The target is peptidase inhibitor I78, a small protein. The site considered here spans a helical region, neighbouring strands and a loop, and it mixes arginines and aspartates with a few nonpolar side chains.

Target sequence: MMHRSLTVLLLAIGVSACATMQPPPEPAGPCAVTEPVKMRWAGAKFKLRDRDAVRHDAQARIARVLRPGDPATMDFRPERLNIMVDDFGQITDLTCG

The starting design is a helical minibinder of 84 residues: DKEFKFYKFKREFLKFAFEKYPEKYHPAVEDFLNDLEEIIVENNEEPSVALMISVLREKYPELYKVLEGDMKKFEKLFIKYMLQ

This is the structural model for those sequences.
Amino acid sequence: MMHRSLTVLLLAIGVSACATMQPPPEPAGPCAVTEPVKMRWAGAKFKLRDRDAVRHDAQARIARVLRPGDPATMDFRPERLNIMVDDFGQITDLTCG
Amino acid sequence: DKEFKFYKFKREFLKFAFEKYPEKYHPAVEDFLNDLEEIIVENNEEPSVALMISVLREKYPELYKVLEGDMKKFEKLFIKYMLQ
């Protein structure tokens, strides 16, 4: 009676994957608001903690959030994403400049 | 809360700065306020007048020279909206 040597060889698979996920490189620009980016964010509730996620999706080096009536420069900056947010906290537009 | 307080502070800062200073400085004012917002709101650092002045002086030294004659005004805005 010798067949209870059921050796369950558990392979320690893939725990290395959690060790070092490199952060993605910062986008260099130029800012681009593609259709997938619009579809992901249009109408979404915006929290300031989302600024970097929206910025990265649009490949922008910088982003500013603009609400109705905010003072804002009229310059054009090709690396800048403009995140337009309404009084209800929803993204109404994403533009480059 | 802190995000809304900062929004009101930023809006008043911009209104005063856009009225008082030449347009060529306005982009730097926006960049400064955006950096400060990231530090205080997104990174949840404790707001203080000293923090505001240090960020301005260290990252925007030319803007600091332009604004320093009105620094008491900007400090009062920060106290009013961020610390009260």
């Amino acid at each position: 009676m010798m067949h209870r040597s059921l050796t369950v060889l558990l392979l320690a698979i893939g725990v290395s994957a959690c060790a070092t996920m490199q952060p993605p490189p910062e986008p260099a620009g130029p800012c681009a608001v593609t259709e997938p980016v619009k579809m992901r964010w249009a109408g979404a509730k915006f929290k300031l903690r989302d600024r970097d996620a929206v910025r990265h999706d649009a490949q922008a080096r910088i982003a500013r959030v603009l609400r109705p009536g905010d003072p804002a420069t009229m310059d054009f900056r090709p690396e800048r994403l403009n995140i337009m947010v309404d009084d209800f906290g929803q993204i109404t537009d994403l533009t480059c400049g | 809360d802190k995000e809304f307080k900062f929004y009101k502070f930023k809006r008043e800062f911009l209104k005063f700065a856009f009225e008082k200073y030449p347009e060529k400085y306005h982009p730097a004012v926006e960049d400064f306020l955006n950096d400060l917002e990231e530090i205080i709101v997104e990174n949840n650092e404790e707001p203080s007048v000293a923090l505001m002045i240090s960020v301005l002086r260290e990252k925007y030294p030319e803007l600091y020279k332009v604004l320093e004659g009105d620094m008491k005004k900007f400090e009062k805005l920060f106290i009013k909206y961020m610390l009260q």

The target's helical region presents Leu48, Arg51 and Asp52. Its strands contribute Ile62 through Val65 and Arg80, and its loop supplies Arg67, Asp70 through Thr73, Asp75 and Arg77. The binder meets this surface with its first two helices.

All structures and binding effects described here, however plausible, are computed predictions rather than measurements. Each mutant is made from and compared with the reference, the best design so far, which is initially the starting design.

## Mutant 1: Phe18Val

Phe18Val leaves the design a far weaker binder in the prediction. Phe18, on the binder's first helix, rests against Pro71 and Ala72 of the target's loop, whereas the mutant cannot be placed on the target with confidence. Valine is also nonpolar, but it is probably too short to cover the surface that the aromatic ring reaches.

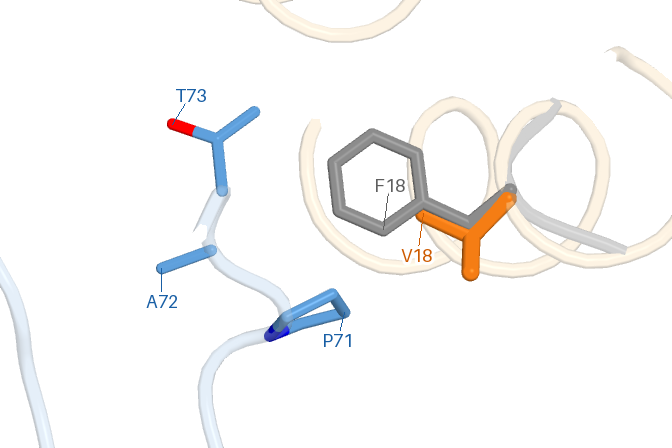
Phe18Val laid onto the reference pose, with the old side chain in gray, the new one in orange and target Pro71, Ala72 and Thr73 in blue. Only one of the repeated predictions is pictured each time, with dashes for its possible hydrogen bonds; the discussion ignores those that don't recur across predictions.

## Mutant 2: Glu30Leu

Following Glu30Leu, the binder is predicted to bind much more weakly. Glu30, on the second helix, forms salt bridges with target Arg64 and Arg80 and hydrogen-bonds to the backbone and side chain of target Thr73. No reliable complex emerges for the mutant, presumably because a hydrocarbon side chain offers these partners neither charge nor hydrogen bonding.

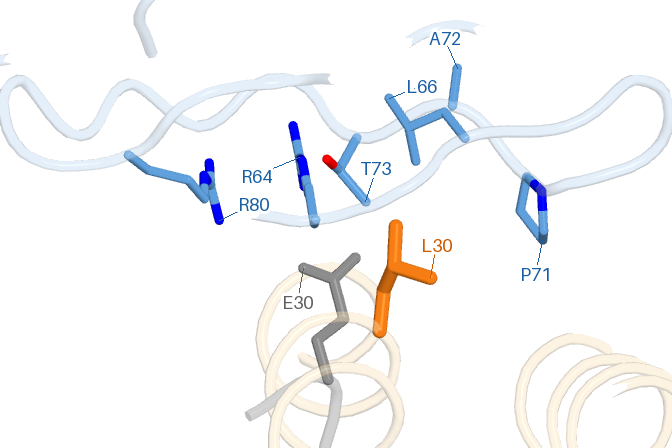
Glu30Leu among target Arg64, Thr73 and Arg80.

## Mutant 3: Glu30Asp

The computed result for Glu30Asp is far weaker binding. Aspartate keeps the negative charge but is shorter by a methylene group, and the mutant has no well-defined bound position. The likely lesson is that the carboxylate needs glutamate's reach to meet target Arg64, Arg80 and Thr73 together.

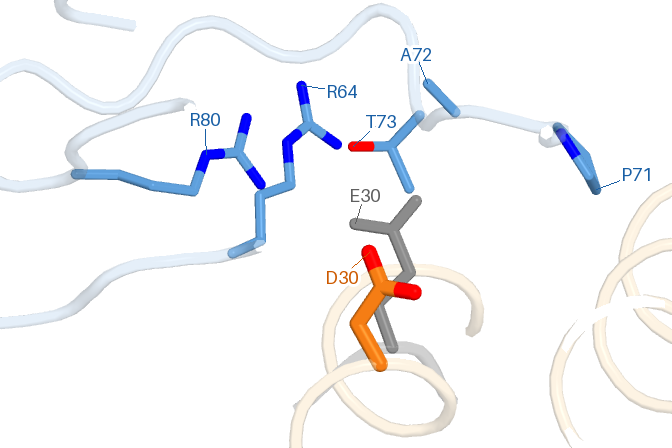
Glu30Asp with target Arg64, Thr73 and Arg80.

## Mutant 4: Val41Leu

It would seem that Val41Leu leaves predicted affinity lower. Val41, on the second helix, lies against target Leu48; the mutant's contacts are uncertain. Because binder Glu3, Glu37 and Glu42 also gather around that leucine, there may be little room for a longer side chain.

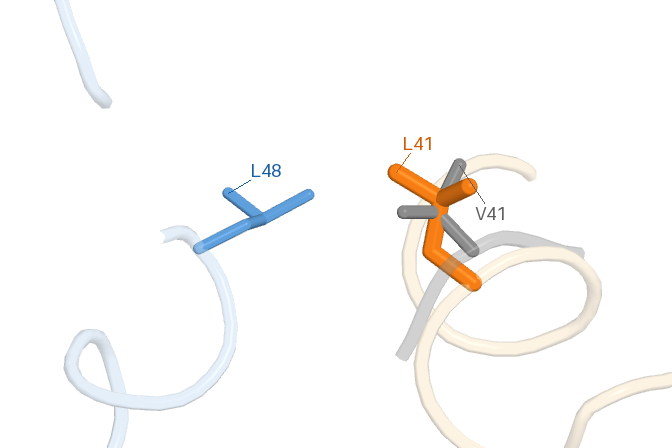
Val41Leu laid onto the reference pose, beside target Leu48.

## Mutant 5: Glu3Lys

After Glu3Lys, the binder is expected to lose affinity relative to the reference. Glu3, on the first helix, touches target Leu48, hydrogen-bonds to its backbone and forms a salt bridge with target Arg67. Lysine cannot accept a hydrogen bond and brings positive charge toward the arginine, which may explain why the mutant finds no convincing placement.

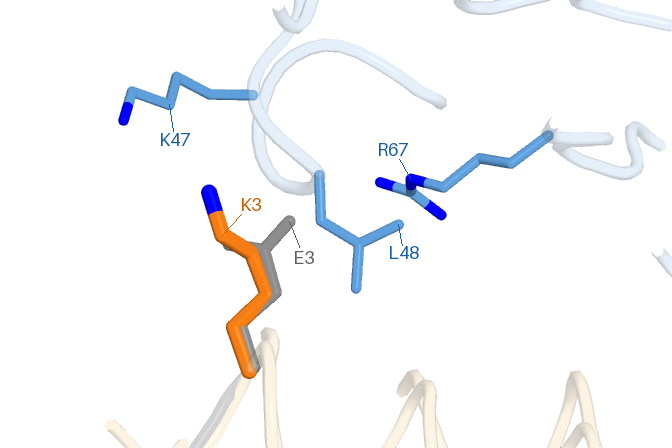
Glu3Lys laid onto the reference pose, with target Lys47, Leu48 and Arg67.

## Mutant 6: Tyr7Leu

Tyr7Leu makes the design a weaker binder, as modelled. Tyr7, on the first helix, lies against target Arg67 and Asp70 and hydrogen-bonds to the aspartate. The mutant's binding mode is unresolved, but leucine lacks both the flat ring and the hydroxyl, and either loss could matter on so polar a surface.

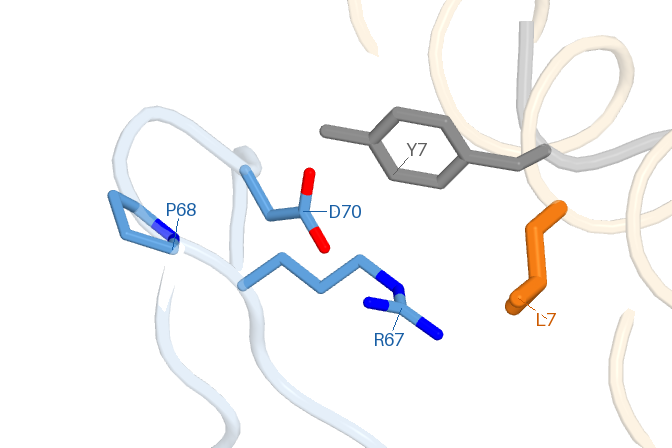
Tyr7Leu beside target Arg67, Pro68 and Asp70.

## Mutant 7: Leu14Tyr

Following Leu14Tyr, the modelled binder holds the target far more weakly. Leu14, on the first helix, makes a nonpolar contact with the ring of target Pro71. Tyrosine yields no dependable complex, perhaps because its larger, rigid side chain does not fit the same space.

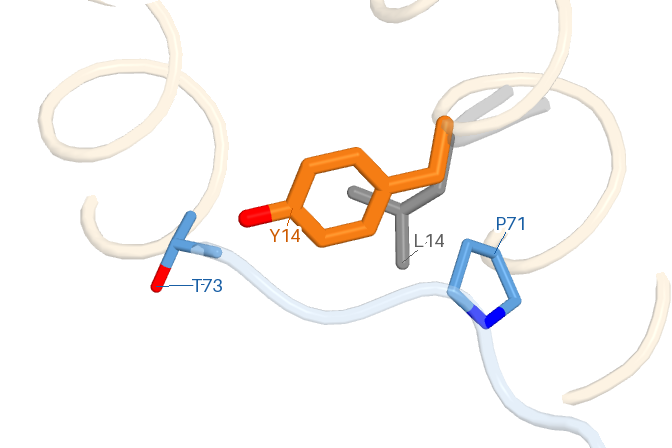
Leu14Tyr with target Pro71 and Thr73.

## Mutant 8: Leu14Lys

For Leu14Lys, the calculation gives weaker binding. A flexible, charged side chain replaces the leucine that meets target Pro71, and the new contacts cannot be established. The cost of partly burying a charge against proline is a plausible cause.

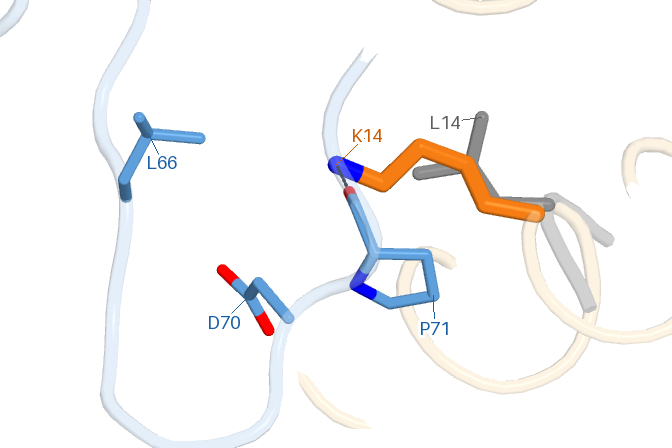
Leu14Lys near target Leu66, Asp70 and Pro71.

## Mutant 9: His26Ser

His26Ser appears to leave computed affinity much lower. His26, on the second helix, only grazes target Thr73, yet the serine mutant has no secure position on the target. So slight a contact does not explain so large a loss.

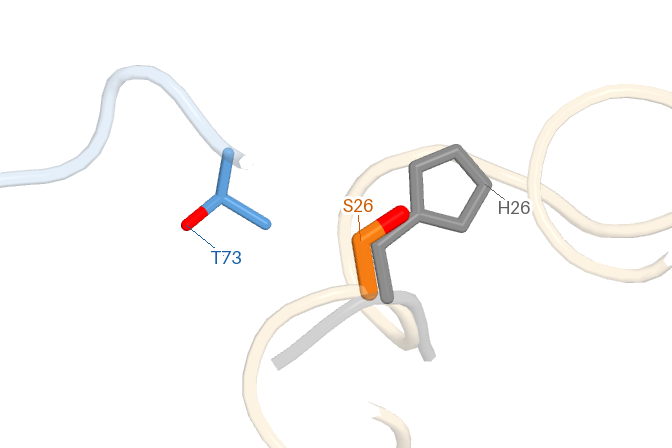
His26Ser beside target Thr73.

## Mutant 10: Arg11Glu

After Arg11Glu, the binder shows a large predicted loss in affinity. Arg11, on the first helix, makes only glancing contact with the target's loop from Pro68 to Pro71, and the mutant's placement is uncertain. Repulsion between the new glutamate and target Asp70 is possible, although the contacts alone do not account for the result.

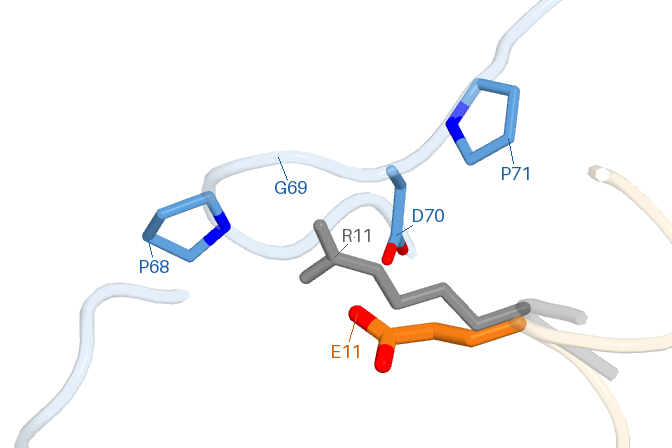
Arg11Glu alongside target Pro68, Gly69, Asp70 and Pro71.

## Mutant 11: Lys73Tyr

Lys73Tyr is predicted to leave the design about as good a binder as before. This position is on the binder's fifth helix, where neither lysine nor tyrosine makes lasting contact with the target. That fits a neutral outcome, and the change is not kept.

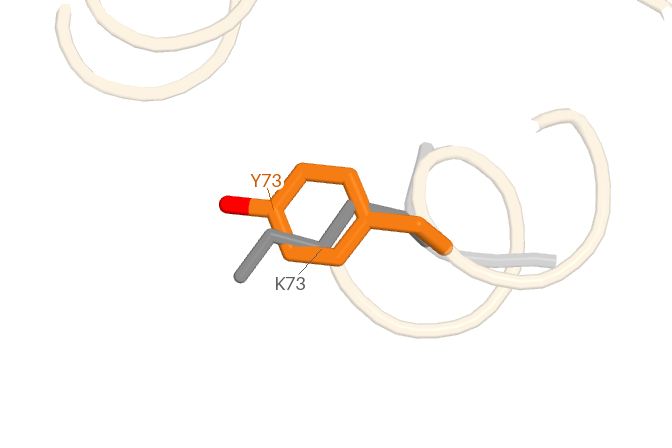
Lys73Tyr, with no target residue close enough to be drawn.

## Mutant 12: Leu14Ile

Following Leu14Ile, the binder is expected to bind more weakly. Isoleucine matches leucine in size and nonpolar character but branches nearer the backbone, and it gives no trustworthy bound structure. The contact with target Pro71 therefore seems to depend on shape as well as hydrophobicity.

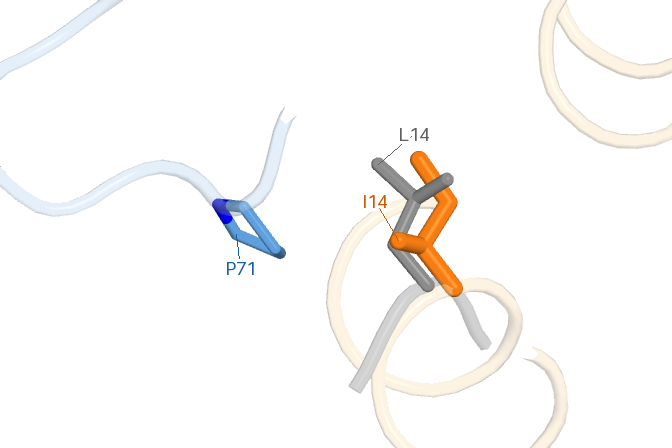
Leu14Ile beside target Pro71.

## Mutant 13: Glu38Gln

The computed result for Glu38Gln is tighter binding. Glu38, on the second helix, holds a negative charge close to target Asp52. Glutamine has nearly the same shape but is neutral, and its amide hydrogen-bonds to that aspartate. Relief of the repulsion probably outweighs the accompanying loss of the salt bridge between binder Glu3 and target Arg67. This mutant becomes the reference.

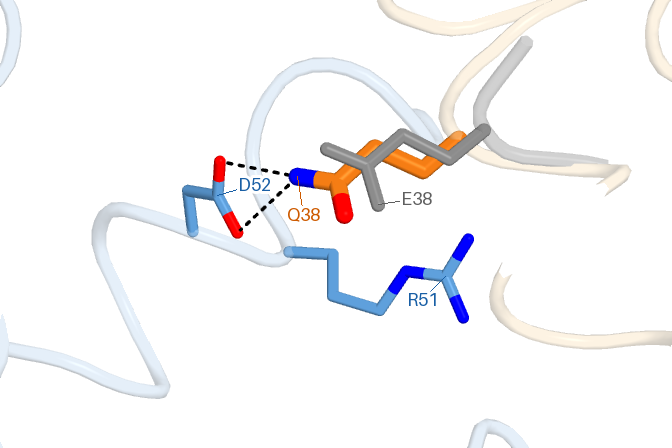
Glu38Gln with target Arg51 and Asp52.

## Mutant 14: Glu30Asp

It would seem that Glu30Asp, now made alongside Gln38, again leaves predicted affinity far lower. Binder Glu30 still pairs with target Arg64 and Arg80 in the reference, hydrogen-bonds to Thr73 and also touches Ala72. Aspartate once more gives no reliable complex, supporting the inference that length matters here.

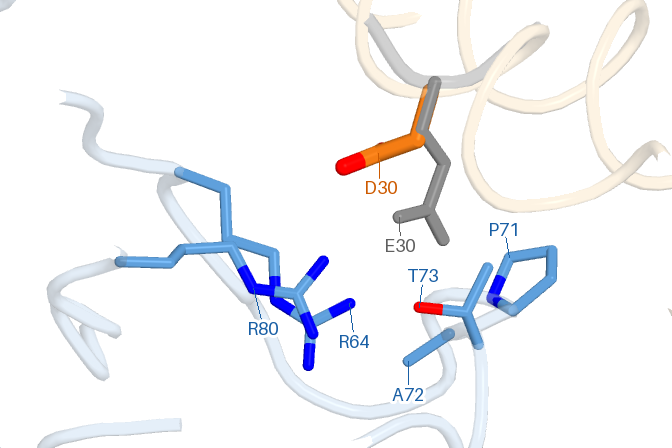
Glu30Asp among target Arg64, Ala72, Thr73 and Arg80.

## Mutant 15: Leu14Arg

After Leu14Arg, the binder is expected to fall far below the reference in affinity. Leucine's contact with target Pro71 gives way to an ill-defined complex. Arginine, like tyrosine, costs more than lysine or isoleucine did, which suggests that bulk is especially unwelcome at this position.

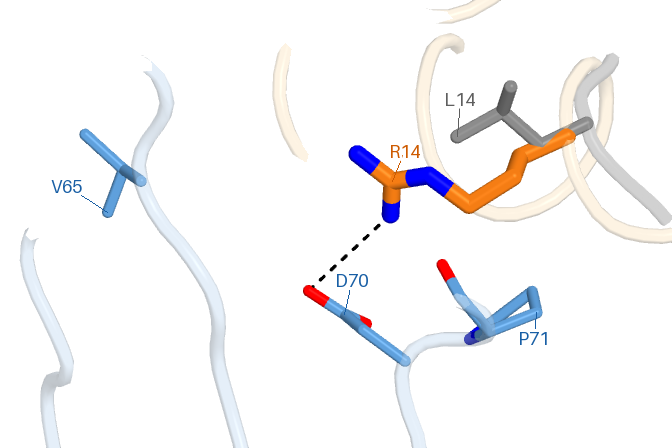
Leu14Arg near target Val65, Asp70 and Pro71.

## Mutant 16: Glu3Lys

Glu3Lys, repeated in the current reference, leaves a much weaker predicted binder with no settled bound position. Here binder Glu3 touches target Leu48 and hydrogen-bonds to its backbone, but no longer pairs with target Arg67. Losing that salt bridge thus cannot be the whole explanation; the missing hydrogen bond acceptor, or positive charge near target Lys47, Arg49 and Arg67, could account for both results.

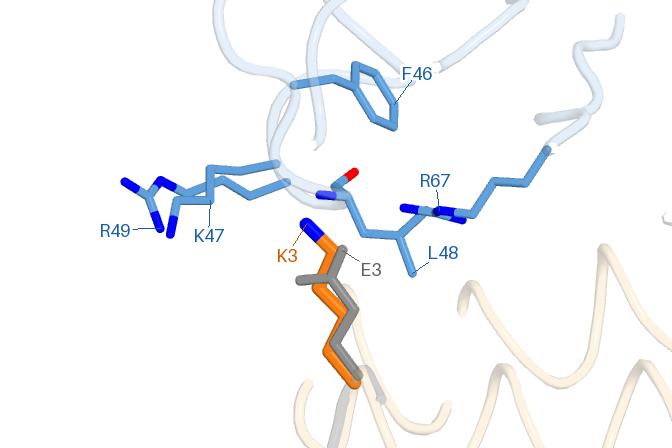
Glu3Lys laid onto the reference pose, with target Lys47, Leu48, Arg49 and Arg67.

## Mutant 17: Asn34Gln

Following Asn34Gln, the binder is predicted to bind about as strongly as before. Asn34, on the second helix, scarcely reaches target Arg51 and Ala63. The longer glutamine lies against Arg51 and hydrogen-bonds to the backbone of Ala63, but binder Gln38 loses its hydrogen bond to target Asp52. Gains and losses may cancel, and the change is not kept.

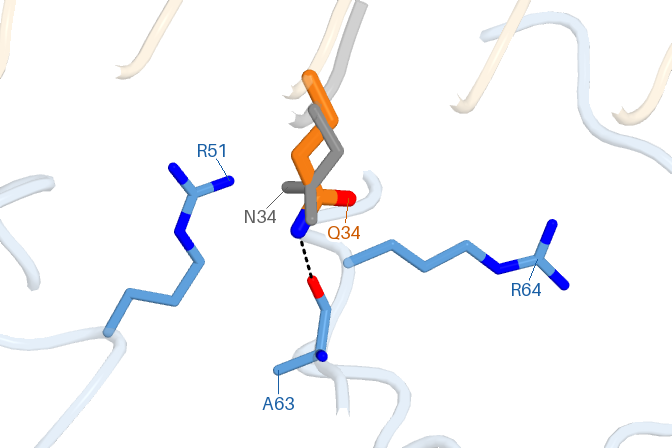
Asn34Gln with target Arg51, Ala63 and Arg64.

## Mutant 18: Asn34Ile

For Asn34Ile, the calculation gives much tighter binding. Where asparagine made only marginal contact, isoleucine packs against target Arg64, a residue that offers a hydrocarbon stem as well as a charged tip. This nonpolar contact probably supplies the gain, which comes even though binder Gln38 loses its hydrogen bond to target Asp52 and binder Lys10 now lies near the like charge of target Arg67. The mutant, carrying Asn34Ile + Glu38Gln, becomes the reference.

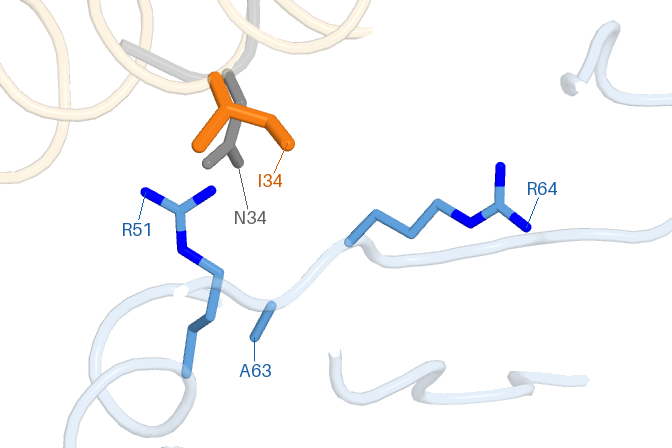
Asn34Ile with target Arg51, Ala63 and Arg64.

## Mutant 19: Glu42Val

Glu42Val appears to leave computed affinity higher. Glu42, on the second helix, touches target Leu48 and forms a salt bridge with target Arg51; valine keeps only the contact with Leu48. Binder Gln38 now hydrogen-bonds to Arg51, binder Lys10 is no longer close to target Arg67, and binder Glu3 loses its hydrogen bond to the Leu48 backbone. A nonpolar neighbour may suit the target's leucine better, though these other shifts could also contribute. The change is kept.

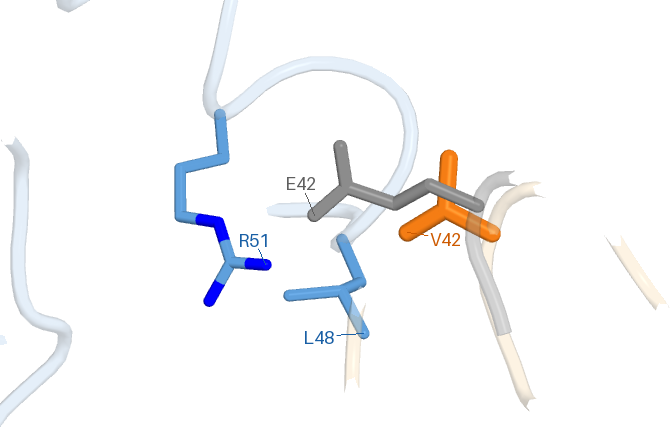
Glu42Val beside target Leu48 and Arg51.

## What the target wants from a binder

The best design carries Asn34Ile + Glu38Gln + Glu42Val. Its interface is modelled with confidence, and it is predicted to bind far better than the starting design.

Final sequence: DKEFKFYKFKREFLKFAFEKYPEKYHPAVEDFLIDLEQIIVVNNEEPSVALMISVLREKYPELYKVLEGDMKKFEKLFIKYMLQ

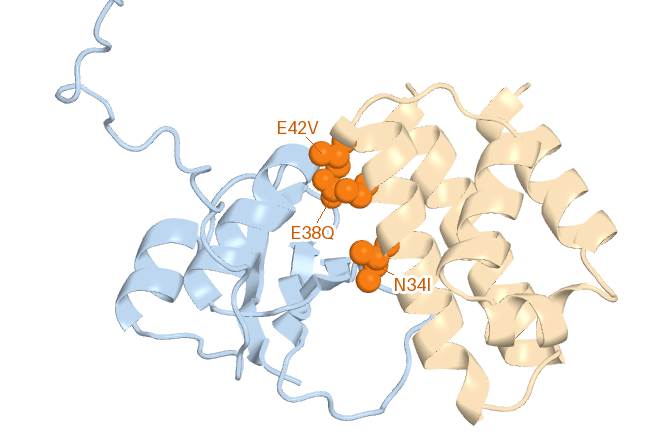
The whole final complex, with the target in pale blue, the binder in pale orange and the side chains changed by Asn34Ile + Glu38Gln + Glu42Val as orange spheres.

The predictions favor a full-length glutamate at binder position 30, linking target Arg64, Arg80 and Thr73. Along the target's loop they favor closely fitted side chains from the first helix: tyrosine at 7 against Arg67 and Asp70, leucine at 14 against Pro71, and phenylalanine at 18 across Pro71 to Thr73. Binder Glu3, Arg11 and His26 are also best retained, although their contacts are modest. Binder Asp31 and Glu37 form salt bridges with target Arg77 and Arg51 respectively, but no mutant tests their importance.

Further along the second helix, the predictions favor nonpolar packing and less negative charge. Isoleucine at 34 rests on target Ile62 and Arg64 in the final complex, neutral glutamine at 38 suits the Arg51 and Asp52 pair, and compact valines at 41 and 42 meet Leu48.

They argue against shortening the side chain at binder position 18 or 30, removing the charge at 30, reversing it at 3 or 11, and placing an acid at 38. Leucine at 7 or 41 also fares poorly, as does added bulk, charge or altered branching at 14. Polar contacts are best judged in context, since a new hydrogen bond at 34 brings no predicted gain, while the salt bridge at 42 can be given up to advantage.